# Changes to a minibinder against a bacterial EFTu-like domain

Target, a bacterial translation elongation factor EFTu-like domain-containing protein: MIGMLDAIEKEVILGKALVQDIFKVSKVGTIAGCRVTDGLIRRQAKARLIRDAVVVWEGDISSLKRFKEDAAEVRLGFECGISLANFNDLKVGDEIEAFVIERTAATEL

Starting minibinder, 73 residues: MSAKEIIALLERLWEENKGKFEDEEDKRDAEELLRRAKRRLRRVKRRGRESPEILRRLMWYGLFIFHIYFPNQ

Modelled complex:
């Protein structure tokens, strides 16, 4: 009985960034040069890559940079460099959607 | 800065750093990125779209090339 009260997982969308350039670096991998177009991108968020209205990848952000420095978040209207964990097939025009998973107990109480 | 001044800055940075690449493919990729960045700047100048916001954005992408390939500068 008690183990049947699973947490409800809910995605909370934080924001979107539009990929405007691709930087391939042999020592690092692929970094997307992006502009945040909605909300914000947070370094600790999960990300999905959207291409032609289809989700083609989902996973973690491996780096987020404002310019020279790593950033905890980047807000609407600003540029950033984004790397995705274990994913290098980024293309100009892709959207990166940042989200978090919120877990709340199912209500039986 | 104007588009012409930003192009000159990017060209100077290229000359200062082009000899520092350890990987020839990285050099080729960076050079292509630089060509694209300069082309975008020339296009906005030609089309009369040189707003401060557009120039700031294009400068950011141009300068980012050098931070990506030479992160300690």
């Amino acid at each position: 009985m008690i183990g049947m009260l699973d947490a409800i997982e809910k995605e909370v969308i934080l924001g979107k960034a539009l990929v405007q350039d691709i930087f391939k670096v042999s020592k690092v991998g692929t970094i997307a040069g992006c502009r945040v177009t909605d909300g914000l991108i947070r370094r600790q968020a999960k990300a999905r890559l959207i291409r032609d209205a289809v989700v083609v990848w989902e996973g973690d952000i491996s780096s987020l940079k404002r310019f020279k420095e790593d950033a905890a978040e980047v807000r609407l209207g600003f540029e950033c460099g984004i790397s995705l964990a274990n994913f290098n097939d980024l293309k100009v025009g892709d959207e990166i959607e940042a989200f978090v998973i919120e877990r709340t107990a199912a209500t039986e109480l | 800065m104007s588009a012409k001044e930003i192009i000159a800055l990017l060209e100077r940075l290229w000359e200062e750093n082009k000899g520092k690449f350890e990987d020839e493919e990285d050099k080729r990729d960076a050079e292509e990125l630089l060509r694209r960045a300069k082309r975008r700047l020339r296009r906005v100048k030609r089309r009369g779209r040189e707003s401060p916001e557009i120039l700031r954005r294009l400068m950011w992408y141009g300068l980012f090339i050098f931070h990506i390939y030479f992160p300690n500068q």

The target site was a surface of strands and loops, with nonpolar Phe23, Val25, Ile31 and Phe67 among polar and charged residues such as Asp21, Ser26, Arg35 and Glu79. The binder faced it mainly with helices 2 and 3. All structures and outcomes here were computed, and none came from measurement.

## Tyr61Phe

Tyr61Phe, in helix 3, was predicted to bind far better than the starting design and was carried forward. Tyrosine had hydrogen-bonded to target Gln20 and the Cys34 backbone, and lay against Gln20, Gly33 and Glu79. Phenylalanine instead settled against target Asp21 and Phe23. Losing the hydroxyl may have freed the ring to find a more favorable aromatic partner.

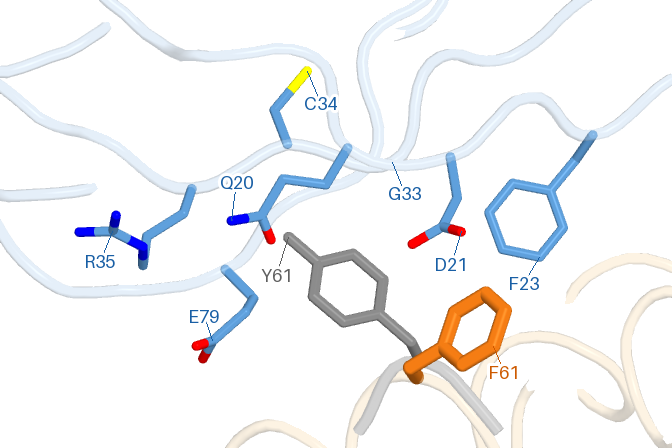
Tyr61Phe, with the old side chain gray, the new one orange and target residues, including Gln20, Asp21 and Phe23, blue. The close-ups each come from a single predicted structure, whose polar contacts are dashed; the description keeps to bonds found in a majority of the models.

## Ile65Lys + His67Ala

With Ile65Lys + His67Ala, the modelled interaction became far weaker than in the best design so far. In helix 3, isoleucine had covered target Phe23, and histidine had rested on target Phe67 and Lys68. The variant could not be placed reliably. A charge beside Phe23 could be costly, but the changes were not tested separately.

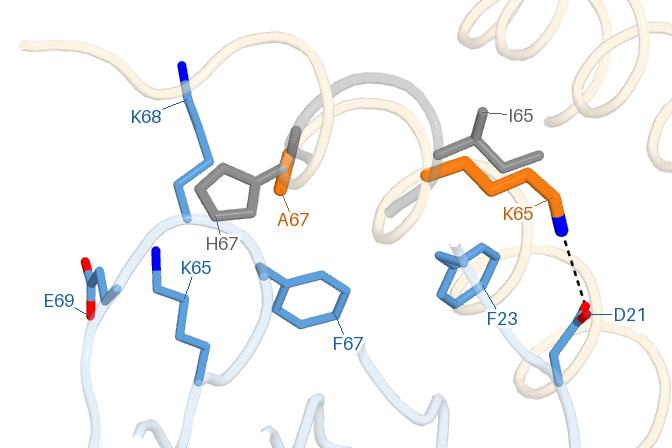
Ile65Lys + His67Ala near target Phe23, Phe67 and Lys68.

## Arg40Gln

Arg40Gln came out far behind in the prediction. The helix 2 arginine had formed a salt bridge with target Asp21, whereas the shorter, neutral glutamine found no lasting partner. Loss of that charge pair was the likely cause.

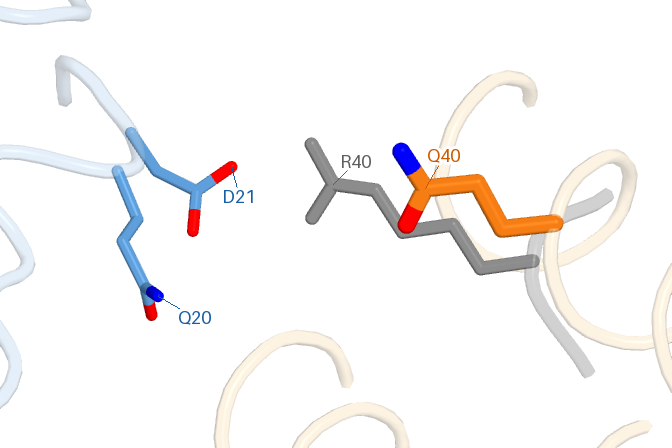
Arg40Gln beside target Gln20 and Asp21.

## Arg56Lys + Phe64Tyr

The helix 3 variant Arg56Lys + Phe64Tyr was predicted to bind worse. Lysine kept the positive charge but lost arginine's salt bridge to target Glu79, perhaps through shorter reach. Tyrosine met target Phe23, Phe67 and Gly81 as phenylalanine had, while bringing a hydroxyl to a largely nonpolar patch. Either change could have been responsible.

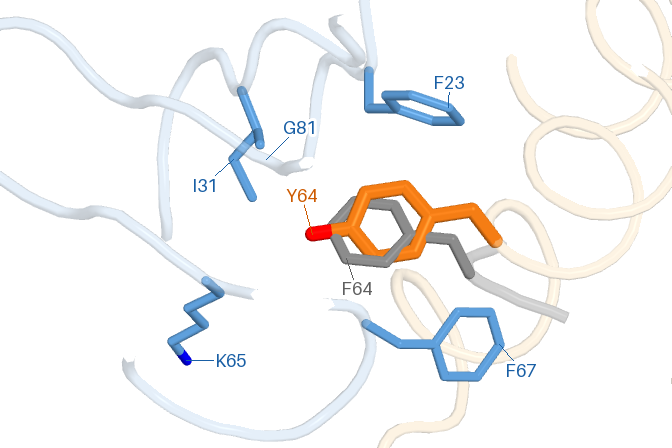
Phe64Tyr among target Phe23, Phe67 and Gly81.

## Leu33Val + Arg57Glu

Leu33Val + Arg57Glu made binding much less likely, by the model. Valine in helix 2 retained leucine's contact with target Phe23 and added Asp21. In helix 3, Arg57 had paired with target Glu79 despite lying near the like-charged Arg35. Glutamate instead formed a salt bridge with target Arg66, touched Phe78 and hydrogen-bonded to the Glu79 backbone. Binder Trp60 lost its hydrogen bond to the target Arg66 backbone, so the new contacts may have displaced better ones.

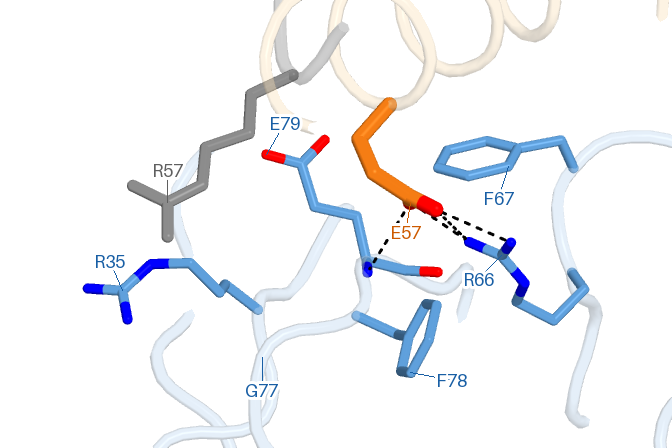
Arg57Glu with target Arg35, Arg66, Phe78 and Glu79.

## Asp29Asn + His67Gln

Asp29Asn + His67Gln strengthened the modelled interaction and joined Tyr61Phe in the best design so far. Position 29, in helix 2, only grazed target Lys24 before and after, and glutamine lay against target Phe67 and Lys68 as histidine had. Binder Asp23 gained a contact with target Ser26. These small differences did not clearly explain the gain or show which change supplied it.

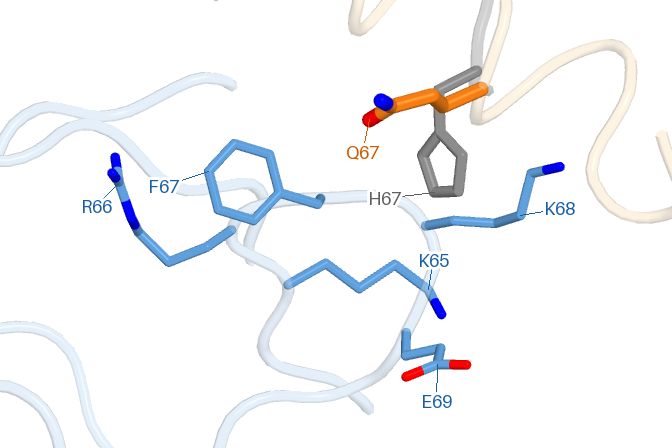
His67Gln beside target Phe67 and Lys68.

## Arg40Tyr

Arg40Tyr was predicted to bind far more weakly than the best design so far. The salt bridge to target Asp21 disappeared, and the ring made no stable contact in its place. Together with the glutamine variant, this suggested that the position needed a positive charge able to reach Asp21.

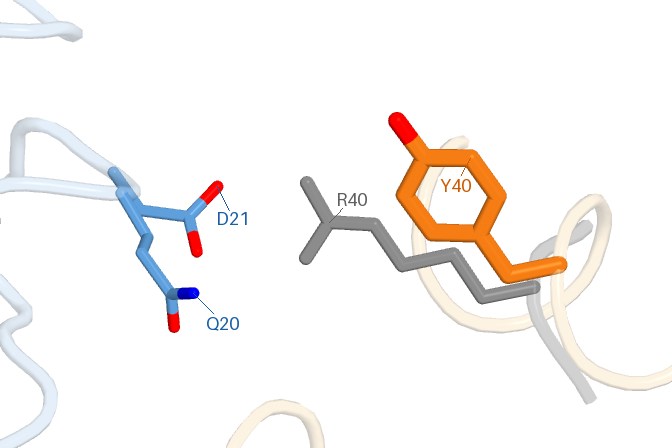
Arg40Tyr near target Gln20 and Asp21.

## Asp26Glu + Arg57Trp

The prediction put Asp26Glu + Arg57Trp far behind. Asp26, in helix 2, had nestled against target Val25 and Ser26, hydrogen-bonding to the serine's side chain and backbone. Glutamate lost the backbone bond. Tryptophan lay across target Arg35 and Glu79, removing the like-charge pairing with Arg35, but binder Trp60 lost its backbone hydrogen bond to target Arg66. Either disturbance might have mattered.

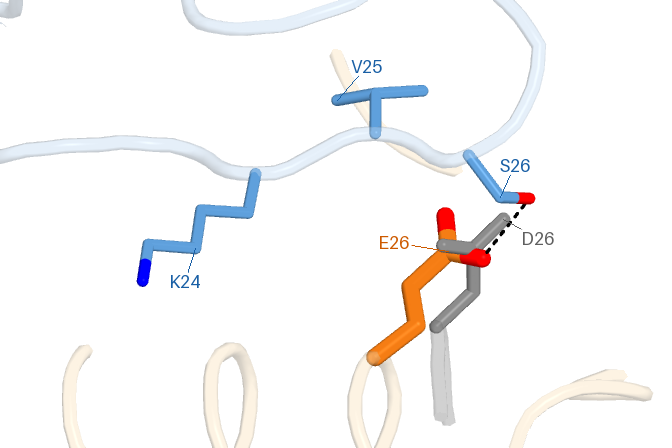
Asp26Glu beside target Lys24, Val25 and Ser26.

## Asn29Asp + Arg36His

Asn29Asp + Arg36His greatly weakened the modelled interaction. The restored aspartate still only brushed target Lys24. Histidine, shorter than arginine and mostly neutral, scarcely reached target Asp21, with which Arg36 had formed a salt bridge from helix 2. That loss plausibly contributed, although the reversal at position 29 could also have done so.

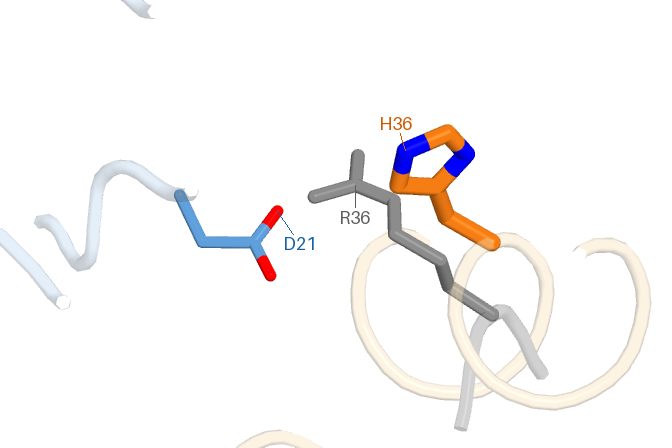
Arg36His next to target Asp21.

## Asp26Arg

By the model, Asp26Arg was far less likely to bind, and no dependable bound arrangement emerged. Aspartate had accepted hydrogen bonds from target Ser26. A long, positive hydrogen-bond donor probably suited this lysine-flanked spot poorly.

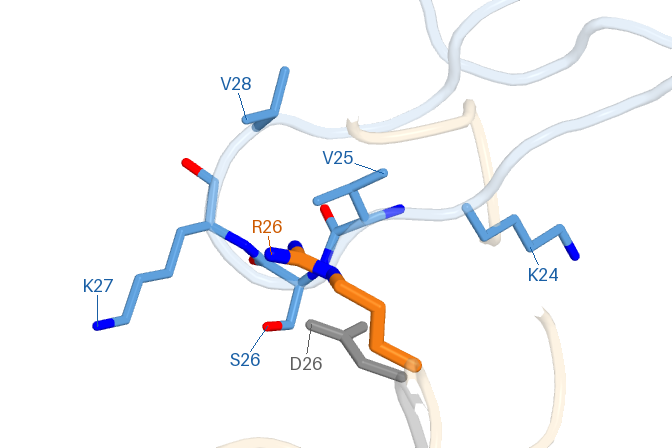
Asp26Arg laid onto the earlier design's pose, near target Val25, Ser26 and Lys27.

## Phe64Gln

Phe64Gln was predicted to bind much worse. In the best design so far, the ring sat against target Phe23, Lys65 and Gly81. Glutamine touched target Phe23 and Phe67, while binder Trp60 lost its backbone hydrogen bond and binder Ile68 left target Val25. A flexible polar group apparently could not replace the ring's broad nonpolar face.

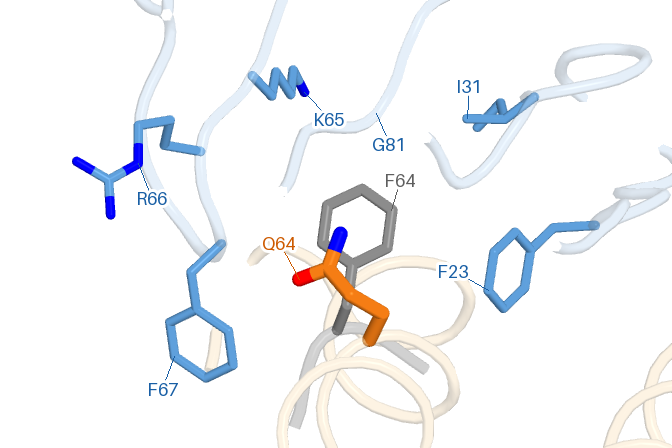
Phe64Gln among target Phe23, Lys65, Phe67 and Gly81.

## Asp26Glu + Phe70Trp

Asp26Glu + Phe70Trp fell far behind in the prediction. Here glutamate preserved aspartate's packing and hydrogen bonds at target Val25 and Ser26, and neither ring at loop position 70 engaged the target steadily. Polar contacts appeared elsewhere, including a salt bridge from binder Glu25 to target Lys24, while the binder Gln73 backbone lost its hydrogen bond to target Lys68. The contacts did not explain so large a drop.

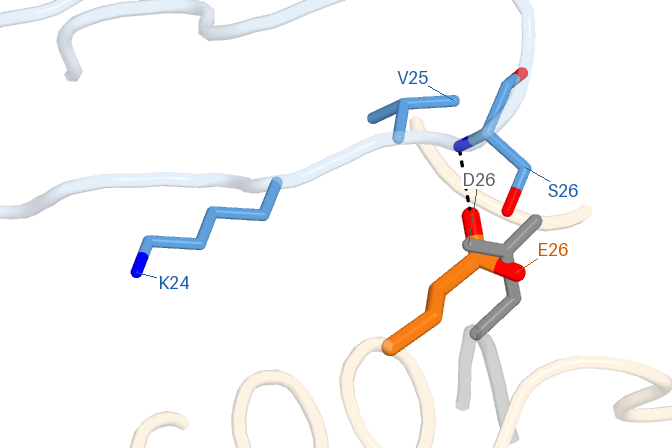
Asp26Glu with target Lys24, Val25 and Ser26.

## Arg36Ala + Arg57Asp

For Arg36Ala + Arg57Asp, the modelled interaction got weaker. Alanine gave up the salt bridge to target Asp21. Aspartate at position 57 traded one like-charged neighbor, target Arg35, for another, Glu79. Both changes could have hurt, though the decline was smaller than in the other variants that replaced either arginine.

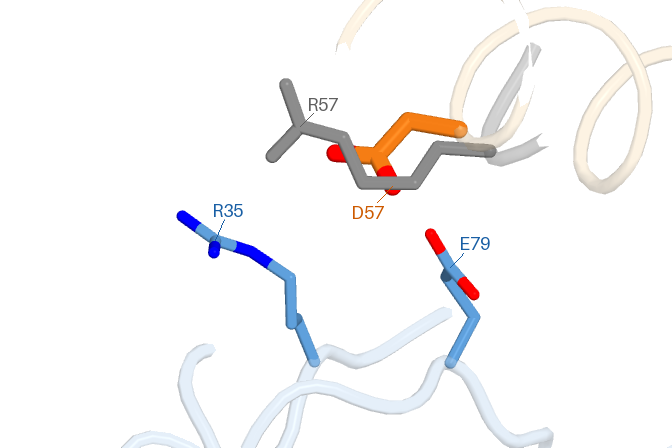
Arg57Asp near target Arg35 and Glu79.

## Gln67Tyr + Pro71Tyr

Gln67Tyr + Pro71Tyr was predicted to bind more weakly. Binder Tyr67 kept glutamine's contacts with target Phe67 and Lys68, adding Lys65 and a hydrogen bond to the Lys68 backbone. In the binder's final loop, Tyr71 lost proline's faint contact with target Lys68, and the Gln73 backbone lost its hydrogen bond. Removing the rigid proline may have unsettled that loop, but its effect was not isolated.

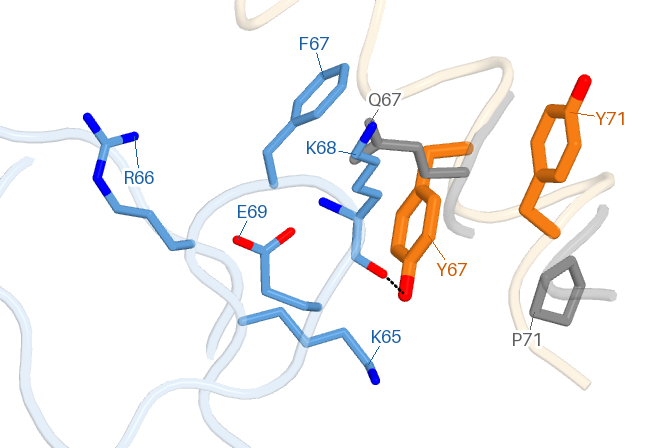
Gln67Tyr + Pro71Tyr beside target Lys65, Phe67 and Lys68.

## Glu22Pro + Phe64Met

With Glu22Pro + Phe64Met, binding became far less likely, by the model. Proline removed the binder loop's marginal contact with target Lys27. Methionine, like glutamine before it, touched target Phe23 and Phe67 but left Lys65 and Gly81, and binder Ile68 again lost target Val25. This fitted a preference for a flat ring at position 64, although proline may have shared the cost.

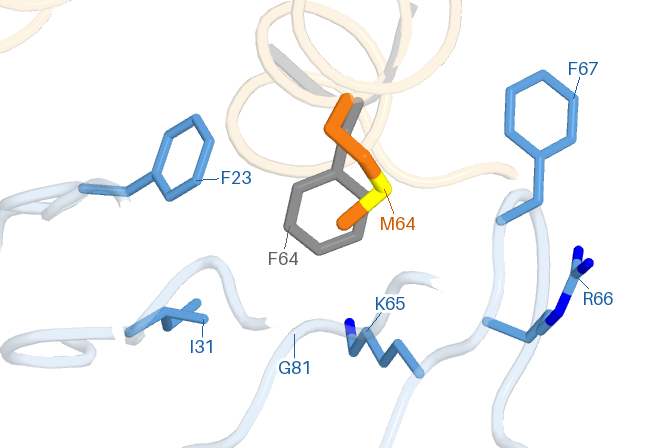
Phe64Met among target Phe23, Lys65, Phe67 and Gly81.

## Asp26Glu

Asp26Glu alone was predicted to bind far worse. Glutamate kept the hydrogen bonds to target Ser26 but lost the close packing on Val25 and Ser26, as did binder Ile68 and Asp23, respectively. Its contacts differed among the variants that carried it, yet all fell far behind, suggesting that the extra length was poorly tolerated even with charge unchanged.

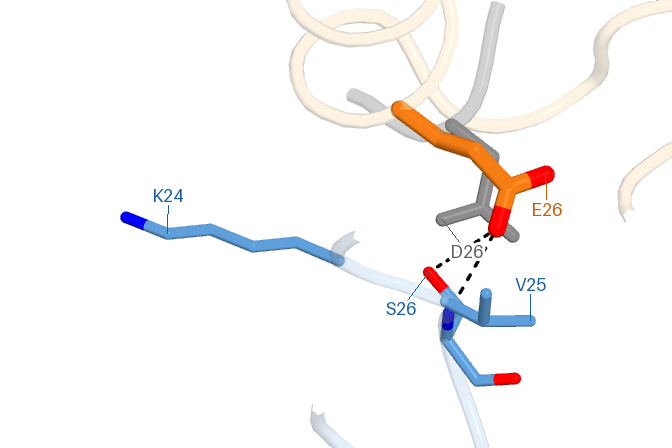
Asp26Glu near target Lys24, Val25 and Ser26.

## Tyr61Phe + Asp29Asn + His67Gln

The best design overall carried Tyr61Phe + Asp29Asn + His67Gln. It was predicted to bind far better than the start, with a confidently modelled interface.

Final sequence: MSAKEIIALLERLWEENKGKFEDEEDKRNAEELLRRAKRRLRRVKRRGRESPEILRRLMWFGLFIFQIYFPNQ

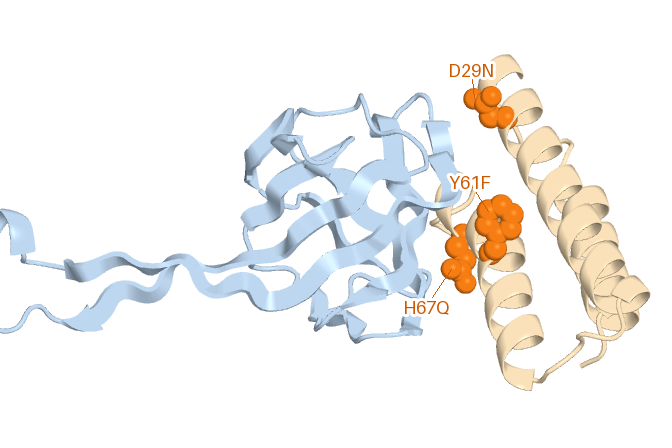
The final complex, with the target pale blue, the binder pale orange and the side chains changed from the start as orange spheres.

The predictions favored a nonpolar center around target Phe23, built from binder Leu33, Phe61, Phe64 and Ile68, with Trp60 against target Phe67, Glu79 and Cys80. Single changes supported phenylalanine over tyrosine at 61 and over glutamine at 64, while Trp60 and Ile68 were never varied.

Around that center, they favored a short aspartate at binder position 26 for target Ser26 and an arginine at 40 for target Asp21. Paired changes gave less direct support to binder Arg36 facing target Asp21, binder Arg56 and Arg57 near target Glu79, and neutral amides at 29 and 67.

The changes to avoid, by these predictions, were lengthening Asp26, removing the arginine salt bridges, replacing the Phe64 ring and possibly putting a charge at 65. Added hydrogen bonds or a conserved charge did not by themselves ensure better predicted binding.